How does an antibody grip a surface that offers so few large side chains? The target, an HMA domain-containing protein from Archaeoglobales, presents a site rich in glycine, cysteine, alanine and valine, with exposed backbone and a couple of glutamates.

The target sequence is: MKVRLELSGLSCGGCIGVVKATLENAGAKVEKITLKEVEIEIEGDVEKYLKAIKEVGYDAKLKGKS

The starting antibody Fv is: VH: QVQLQQSGAEVKKPGESLKISCEASGYTFTNYAIGWVRQMPGKGLEWMGIIFPKLGFARYSPPFQGQVTITADRSITTAYLEWSSLKASDTAMYYCARLDHSKPDFWFDPWGQGTLVTVSS VL: DIQMTQSPDSLAVSLGERATINCESSQTLLDVDGKKNLLAWYQQKPGQPPKLLISWGTTRASGVPDRFSGSGSGTSFTLTISSLQAEDVAVYYCQQLHSLDITFGQGTRLEIK

Computed backbone of the complex, before any changes:
Amino acid sequence: MKVRLELSGLSCGGCIGVVKATLENAGAKVEKITLKEVEIEIEGDVEKYLKAIKEVGYDAKLKGKS
Amino acid sequence: QVQLQQSGAEVKKPGESLKISCEASGYTFTNYAIGWVRQMPGKGLEWMGIIFPKLGFARYSPPFQGQVTITADRSITTAYLEWSSLKASDTAMYYCARLDHSKPDFWFDPWGQGTLVTVSS
Amino acid sequence: DIQMTQSPDSLAVSLGERATINCESSQTLLDVDGKKNLLAWYQQKPGQPPKLLISWGTTRASGVPDRFSGSGSGTSFTLTISSLQAEDVAVYYCQQLHSLDITFGQGTRLEIK
Repeated sequence: MKVRLELSGLSCGGCIGVVKATLENAGAKVEKITLKEVEIEIEGDVEKYLKAIKEVGYDAKLKGKS
Repeated sequence: QVQLQQSGAEVKKPGESLKISCEASGYTFTNYAIGWVRQMPGKGLEWMGIIFPKLGFARYSPPFQGQVTITADRSITTAYLEWSSLKASDTAMYYCARLDHSKPDFWFDPWGQGTLVTVSS
Repeated sequence: DIQMTQSPDSLAVSLGERATINCESSQTLLDVDGKKNLLAWYQQKPGQPPKLLISWGTTRASGVPDRFSGSGSGTSFTLTISSLQAEDVAVYYCQQLHSLDITFGQGTRLEIK
């Protein structure tokens, strides 16, 4: 299942790298990521991924599914 | 004052295990990542990997994946670099360094003093 | 994987003279905002750990003297020491952080002529 998350608190490409690594560690496949949005392929509940992003110091919310 | 204090120099033989430490002070440990850098004698800096203490996961540079283990203990604000079986080619200086992944100054500052590891028969 | 190539490998400069160290990346380091570059410079004096000098290609870290400056954009960057001091004898490294696949340049050794 592909989901899009809105990101906030990212200021640079390094922050993008941290969010990507965090999502991959939680089991997501990261398709596309910018300072403001990430598209991931996941199985199961999106809340796991939102929580992981918050724990490394950023914020995220579900924007859409496809 | 933000400080990273590394454990002392080690002299080991091939095949032995080793765990070196990087103790952090002067800041909120879980708000920052700790990276490890190798410097072989007379050579440049090599990125090894990074740990995110709050989530407790590490990410490795490909040459080091499966060669070392990076861990952290939040209760004593310490990161670790560990070998299960040392090789002579592991002889190097090892630095830890702090990364502020929550701010725009996304660079390694400060660095620890280094731990010299010598592996010889 | 982004390759970082420094030039020269070493240089000798007289006290008080300008030293110039170059760093080239195999891909643009210009950040997604089109304004900042994901490039840092570090100084490693003999027997010491590395120390951050310049972040974002141009921003001096706290406590770094004004004689150190960074310039350039995209794939080509320069560290300049406007008036070399004896304490500036070191190896200088550029580093990219385009992703967490971090790479360092091979280093440039700076000596007093």

All structures and binding effects here are inferred by computation, and none has been observed. Numbering is sequential along each chain. Binder residues are marked heavy or light, and the residues they touch belong to the target. Each round edits the running best, initially the starting design.

## Round 1: heavy 55 and 57

Heavy L55 rests against target E55 and V56, and heavy F57 against A21, T22 and N25. What happens with L to A at position 55 and F to I at position 57?

The pair scores far below the running best, and no reliable pose emerges. Both side chains shrink, so lost nonpolar contact is a plausible cause, though neither edit can be singled out.

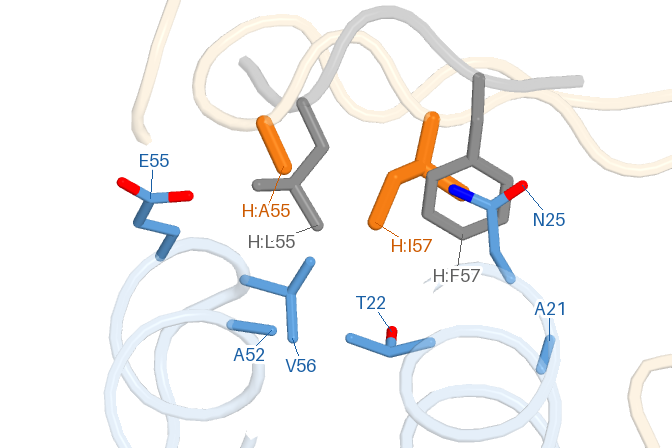
Heavy L to A at position 55 and F to I at position 57, with old side chains gray, new ones orange, and target residues including A21, T22, E55 and V56 blue. Only one of the repeated predictions is pictured each time, with dashes for its possible hydrogen bonds; a bond that most other predictions lack is treated as absent in the text.

## Round 2: heavy 59 and light 100

Heavy R59 touches target A21 and forms a salt bridge with E24, while light L100 covers G17 and V18. Can amides serve, with heavy R to N at position 59 and light L to Q at position 100?

The modelled interface deteriorates. Both new residues only graze the target, and light D31 loses its contacts with C12 and G13. Glutamine may suit the nonpolar patch poorly, but the two effects are entangled.

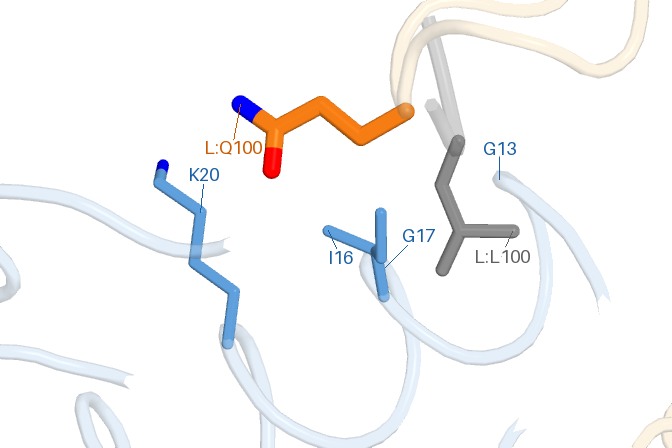
Light L to Q at position 100 near target G13, I16, G17 and K20, with the old binder laid onto the new pose.

## Round 3: heavy 52 and 57

Heavy F52 meets target V18, and heavy F57 lies along A21, T22 and N25. How do F to Y at position 52 and F to L at position 57 fare together?

They are predicted to be severely damaging, leaving no trustworthy pose. The added hydroxyl, the lost ring or both could be responsible.

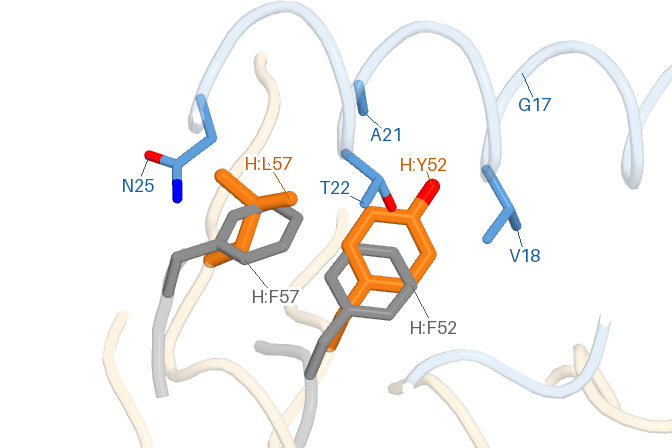
Heavy F to Y at position 52 and F to L at position 57, with target V18, A21, T22 and N25.

## Round 4: light 100

What if a charge replaces the light-chain leucine over target G17 and V18, through L to R at position 100?

The design scores far below the running best and cannot be placed with confidence. Arginine is costly to strip of water, and glycine and valine probably offer little in return.

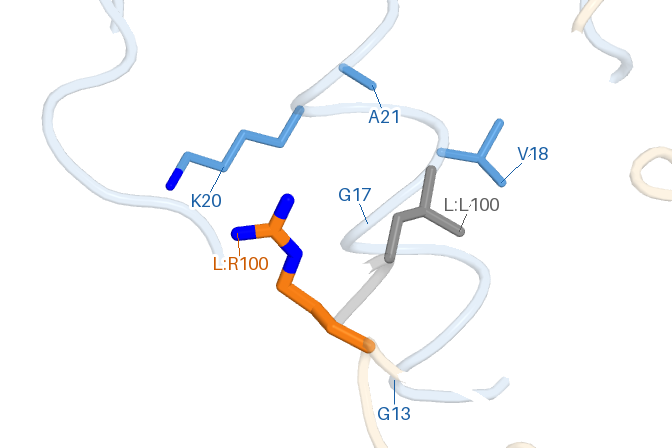
Light L to R at position 100, with target G17, V18, K20 and A21.

## Round 5: heavy 54

Heavy K54 leans on target E55. What does K to N at position 54 do?

It underperforms in silico. Yet the asparagine keeps that contact and adds a hydrogen bond to the E55 backbone, while heavy L55 reaches T22. The contacts do not explain the decline.

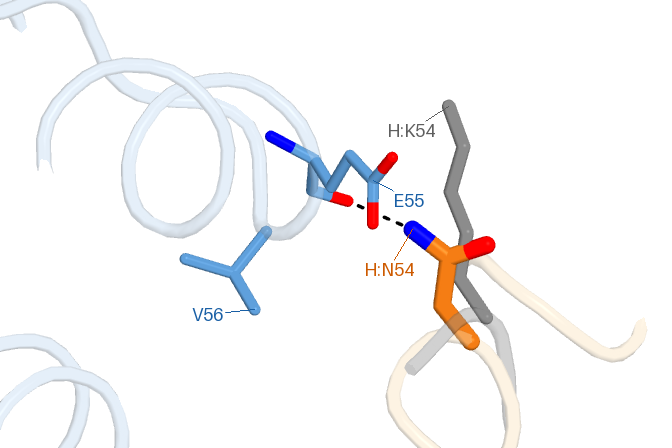
Heavy K to N at position 54 beside target E55 and V56.

## Round 6: heavy 59

Heavy R59 lies against target A21 and pairs with E24. How does R to H at position 59 compare?

The edit is predicted to be tolerated, scoring about level with the running best, which stays unchanged. Histidine loses the salt bridge and only brushes A21, suggesting that the charge pair contributes little.

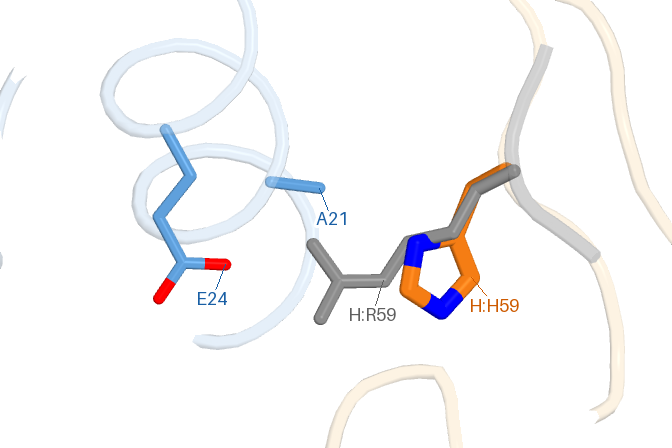
Heavy R to H at position 59, with target A21 and E24.

## Round 7: light 38

Light L38 hardly reaches target C12, G13 and G14. What comes of a larger side chain, L to Y at position 38?

The modelled interface deteriorates. Tyrosine contacts C12 and G13 and hydrogen-bonds to the backbone of G13 and G14, but light D31 loses C12 and light L100 loses V18. The ring may gain its place at its neighbours' expense.

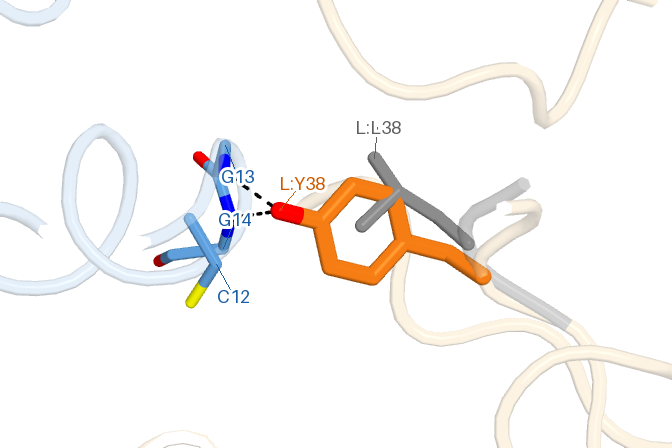
Light L to Y at position 38 beside target C12, G13 and G14.

## Round 8: light 100

Lysine carries its charge at the end of a flexible hydrocarbon chain. Can it cover target G17 and V18 as leucine does, with light L to K at position 100?

The edit is predicted to be highly damaging, and the pose becomes uncertain. As with arginine, a charge on a nonpolar patch is the likely difficulty.

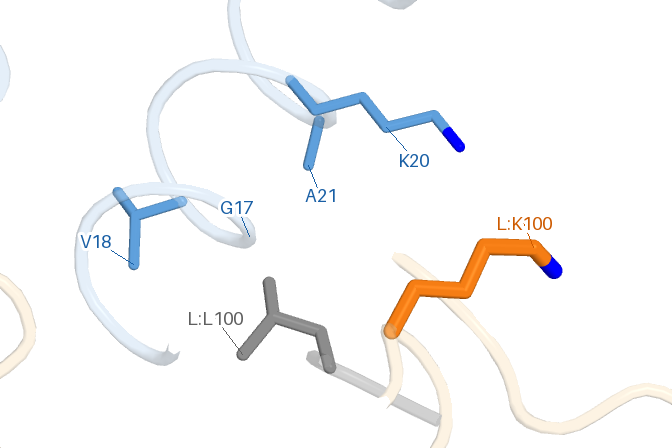
Light L to K at position 100, laid onto the earlier design's pose, with target G17, V18, K20 and A21.

## Round 9: heavy 59

Return to heavy R59, next to target A21 and E24. What should we expect from R to Y at position 59?

It scores far below the running best, with no dependable pose to inspect. Since histidine does without the salt bridge, tyrosine's bulk or shape is a likelier cause than the missing charge.

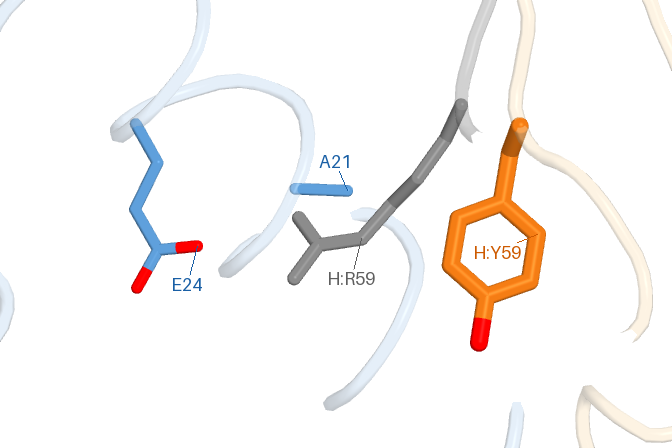
Heavy R to Y at position 59, with target A21 and E24.

## Round 10: light 98

Light H98 has no consistent contact with the target. Does H to N at position 98 make a difference?

The edit is predicted to be advantageous and joins the running best. Asparagine just skims G13 and G14. A smaller residue may accommodate these glycines more easily, though such faint contacts cannot establish the reason.

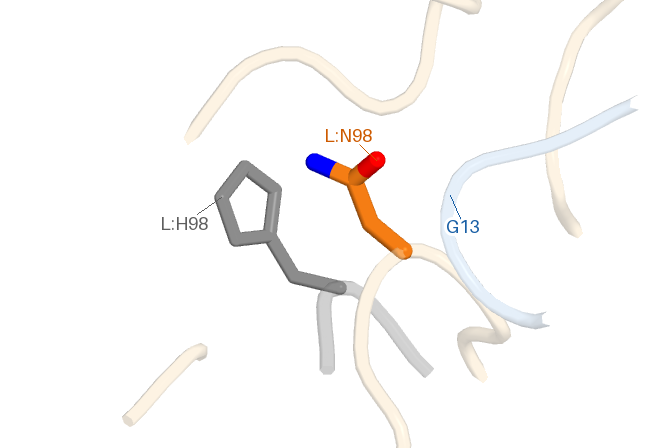
Light H to N at position 98 near target G13.

## Round 11: light 100

Light L100 sits on target G17 and V18. How does a larger hydrophobic group do, with L to W at position 100?

The modelled interface deteriorates sharply. Tryptophan keeps both contacts and hydrogen-bonds to the G17 backbone, but heavy R59 no longer rests against A21. The ring may crowd this spot, implying that size matters alongside hydrophobicity.

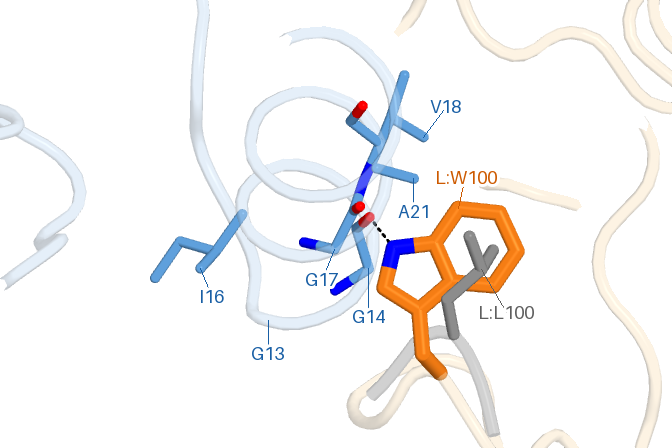
Light L to W at position 100 among target residues including G17, V18 and A21.

## Round 12: heavy 54 and 59

Heavy K54 touches target E55. Heavy R59 contacts A21, now also hydrogen-bonding to its backbone, and pairs with E24. What follows from K to R at position 54 with R to Q at position 59?

The combination underperforms in silico. Heavy R54 adds a hydrogen bond to the E55 backbone, while heavy Q59 retains only a glancing contact with A21. Histidine's similar losses are tolerated, so these contacts leave the cause unsettled.

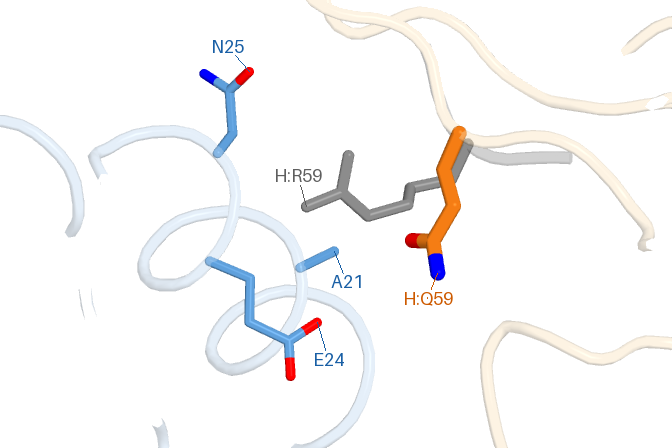
Heavy R to Q at position 59, with target A21, E24 and N25.

## Round 13: heavy 52

Heavy F52 presses against target V18. What does one added hydroxyl do, when F to Y at position 52 comes alone?

It is predicted to be severely damaging, and no convincing pose remains. The hydroxyl may lack room or a hydrogen-bonding partner. This edit could account for round 3, although the heavy 57 edit remains untested alone.

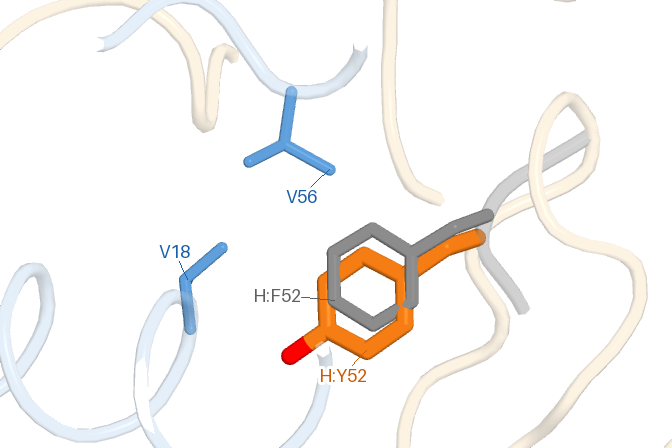
Heavy F to Y at position 52 beside target V18 and V56.

## Round 14: light 56

Light W56 lies against target C12. Can a smaller nonpolar residue do the job, with W to L at position 56?

The design scores below the running best. Leucine makes no lasting contact with the target, probably because it lacks tryptophan's reach.

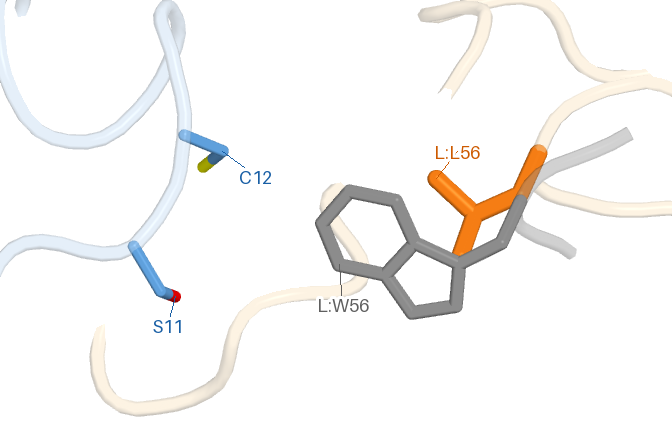
Light W to L at position 56, with target S11 and C12.

## Round 15: heavy 106

Heavy F106 spans target C12, G14 and V18. What is the effect of F to N at position 106?

The modelled interface deteriorates greatly. Asparagine finds no stable contact, heavy H101 loses its packing and hydrogen bond with V56, and light L100 loses V18. The phenyl ring appears both to cover the target and to help seat other binder residues.

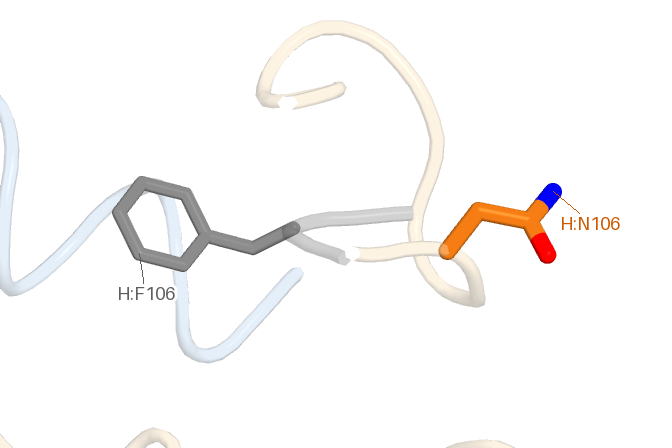
Heavy F to N at position 106, with the old binder laid onto the new pose.

## Round 16: heavy 102 and light 38

Heavy S102 grazes target G57 and Y58, and light L38 now rests on C12. How do two charges fare, with heavy S to R at position 102 and light L to E at position 38?

The pair outperforms the running best in silico, and both edits are carried forward. Arginine settles against G57, and glutamate hydrogen-bonds to the G13 backbone, although light D31 loses its contacts with C12 and G13. Long polar side chains may suit the exposed backbone at these glycines, but neither edit can claim the gain alone.

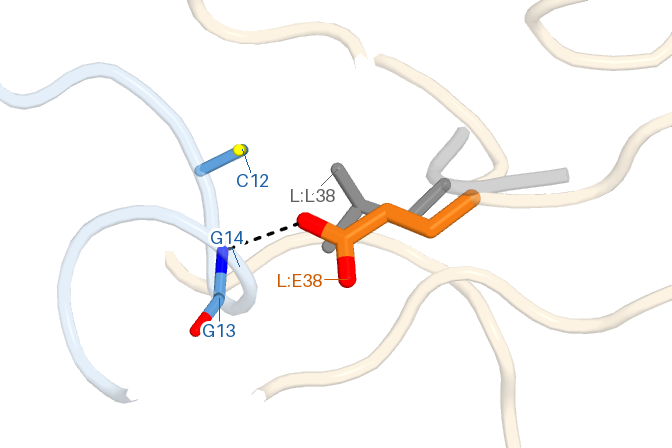
Light L to E at position 38 beside target C12, G13 and G14.

## Round 17: heavy 104

Heavy P104, in CDR-H3, only brushes target S11. What happens when a rigid residue gives way to a flexible one, P to G at position 104?

The modelled interface improves, and this becomes the running best. Glycine itself merely skims S11, C12 and C15, but the backbone of heavy K103 gains a hydrogen bond to S11, and light D31 recovers its contacts with C12 and G13. The freer loop probably lets other residues settle into place.

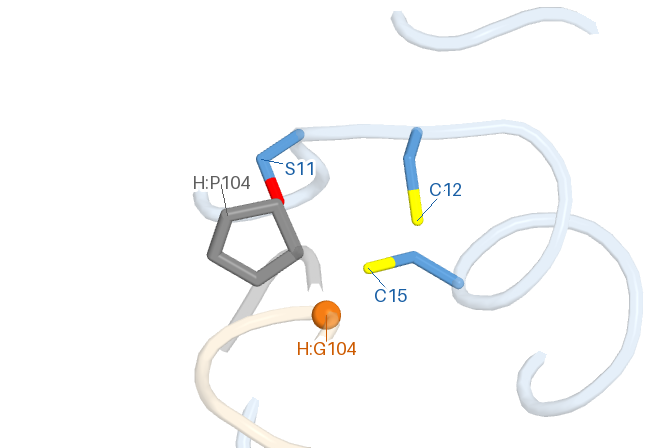
Heavy P to G at position 104, with target S11, C12 and C15.

## Round 18: light 100

Light L100 still covers target G17 and V18. Can a neutral, polar residue of similar size stand in, with L to N at position 100?

The variant scores far below the running best. Asparagine scarcely reaches G17, heavy R59 loses its hydrogen bond to A21, and light D31 lets go of C12 and G13. Similar size seems insufficient without leucine's nonpolar surface.

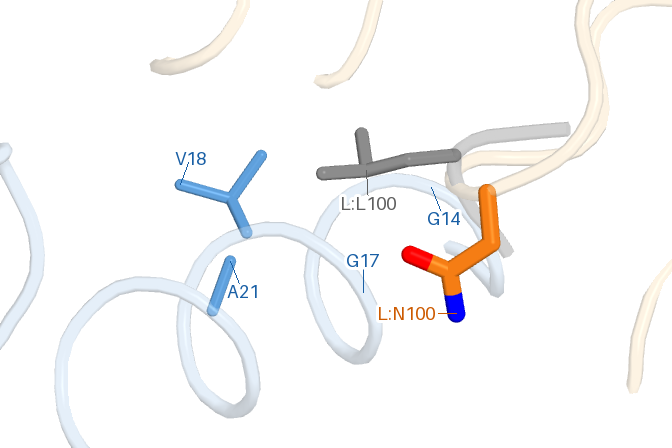
Light L to N at position 100, with target G14, G17, V18 and A21.

## What does this target want?

The overall best is the design from round 17. It carries light H to N at position 98, light L to E at position 38, heavy S to R at position 102 and heavy P to G at position 104. It scores far above the start, with a confidently predicted interface.

Its sequence is: VH: QVQLQQSGAEVKKPGESLKISCEASGYTFTNYAIGWVRQMPGKGLEWMGIIFPKLGFARYSPPFQGQVTITADRSITTAYLEWSSLKASDTAMYYCARLDHRKGDFWFDPWGQGTLVTVSS VL: DIQMTQSPDSLAVSLGERATINCESSQTLLDVDGKKNELAWYQQKPGQPPKLLISWGTTRASGVPDRFSGSGSGTSFTLTISSLQAEDVAVYYCQQLNSLDITFGQGTRLEIK

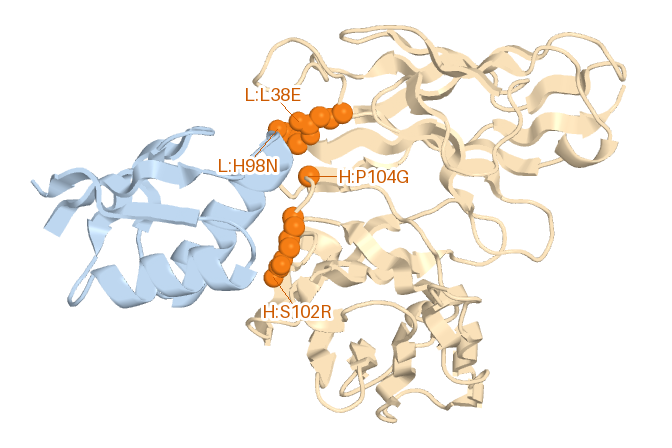
The final complex, with the target pale blue, the binder pale orange and side chains that differ from the start as orange spheres.

The predictions favor a closely fitted nonpolar core around target V18, made of phenylalanines at heavy 52 and 106 and leucine at light 100, with tryptophan at light 56 reaching C12. They also support keeping heavy L55 and F57, though these are edited only in pairs. Near target E55 and V56, lysine is preferred to asparagine at heavy 54, and heavy H101 supplies a hydrogen bond to the V56 backbone.

The predicted gains come from positions that start with little or no contact. They favor a small amide at light 98, a flexible glycine at heavy 104 and, taken together, arginine at heavy 102 and glutamate at light 38 facing target glycines.

The predictions disfavor charge, polarity or extra bulk at light 100, a small polar residue at heavy 106, and tyrosine at heavy 52, heavy 59 or light 38. Heavy 59 accepts arginine or histidine, and its salt bridge is absent from the final model. An added hydrogen bond is no guarantee of better predicted binding, so judge each edit by what happens to the contacts around it as well.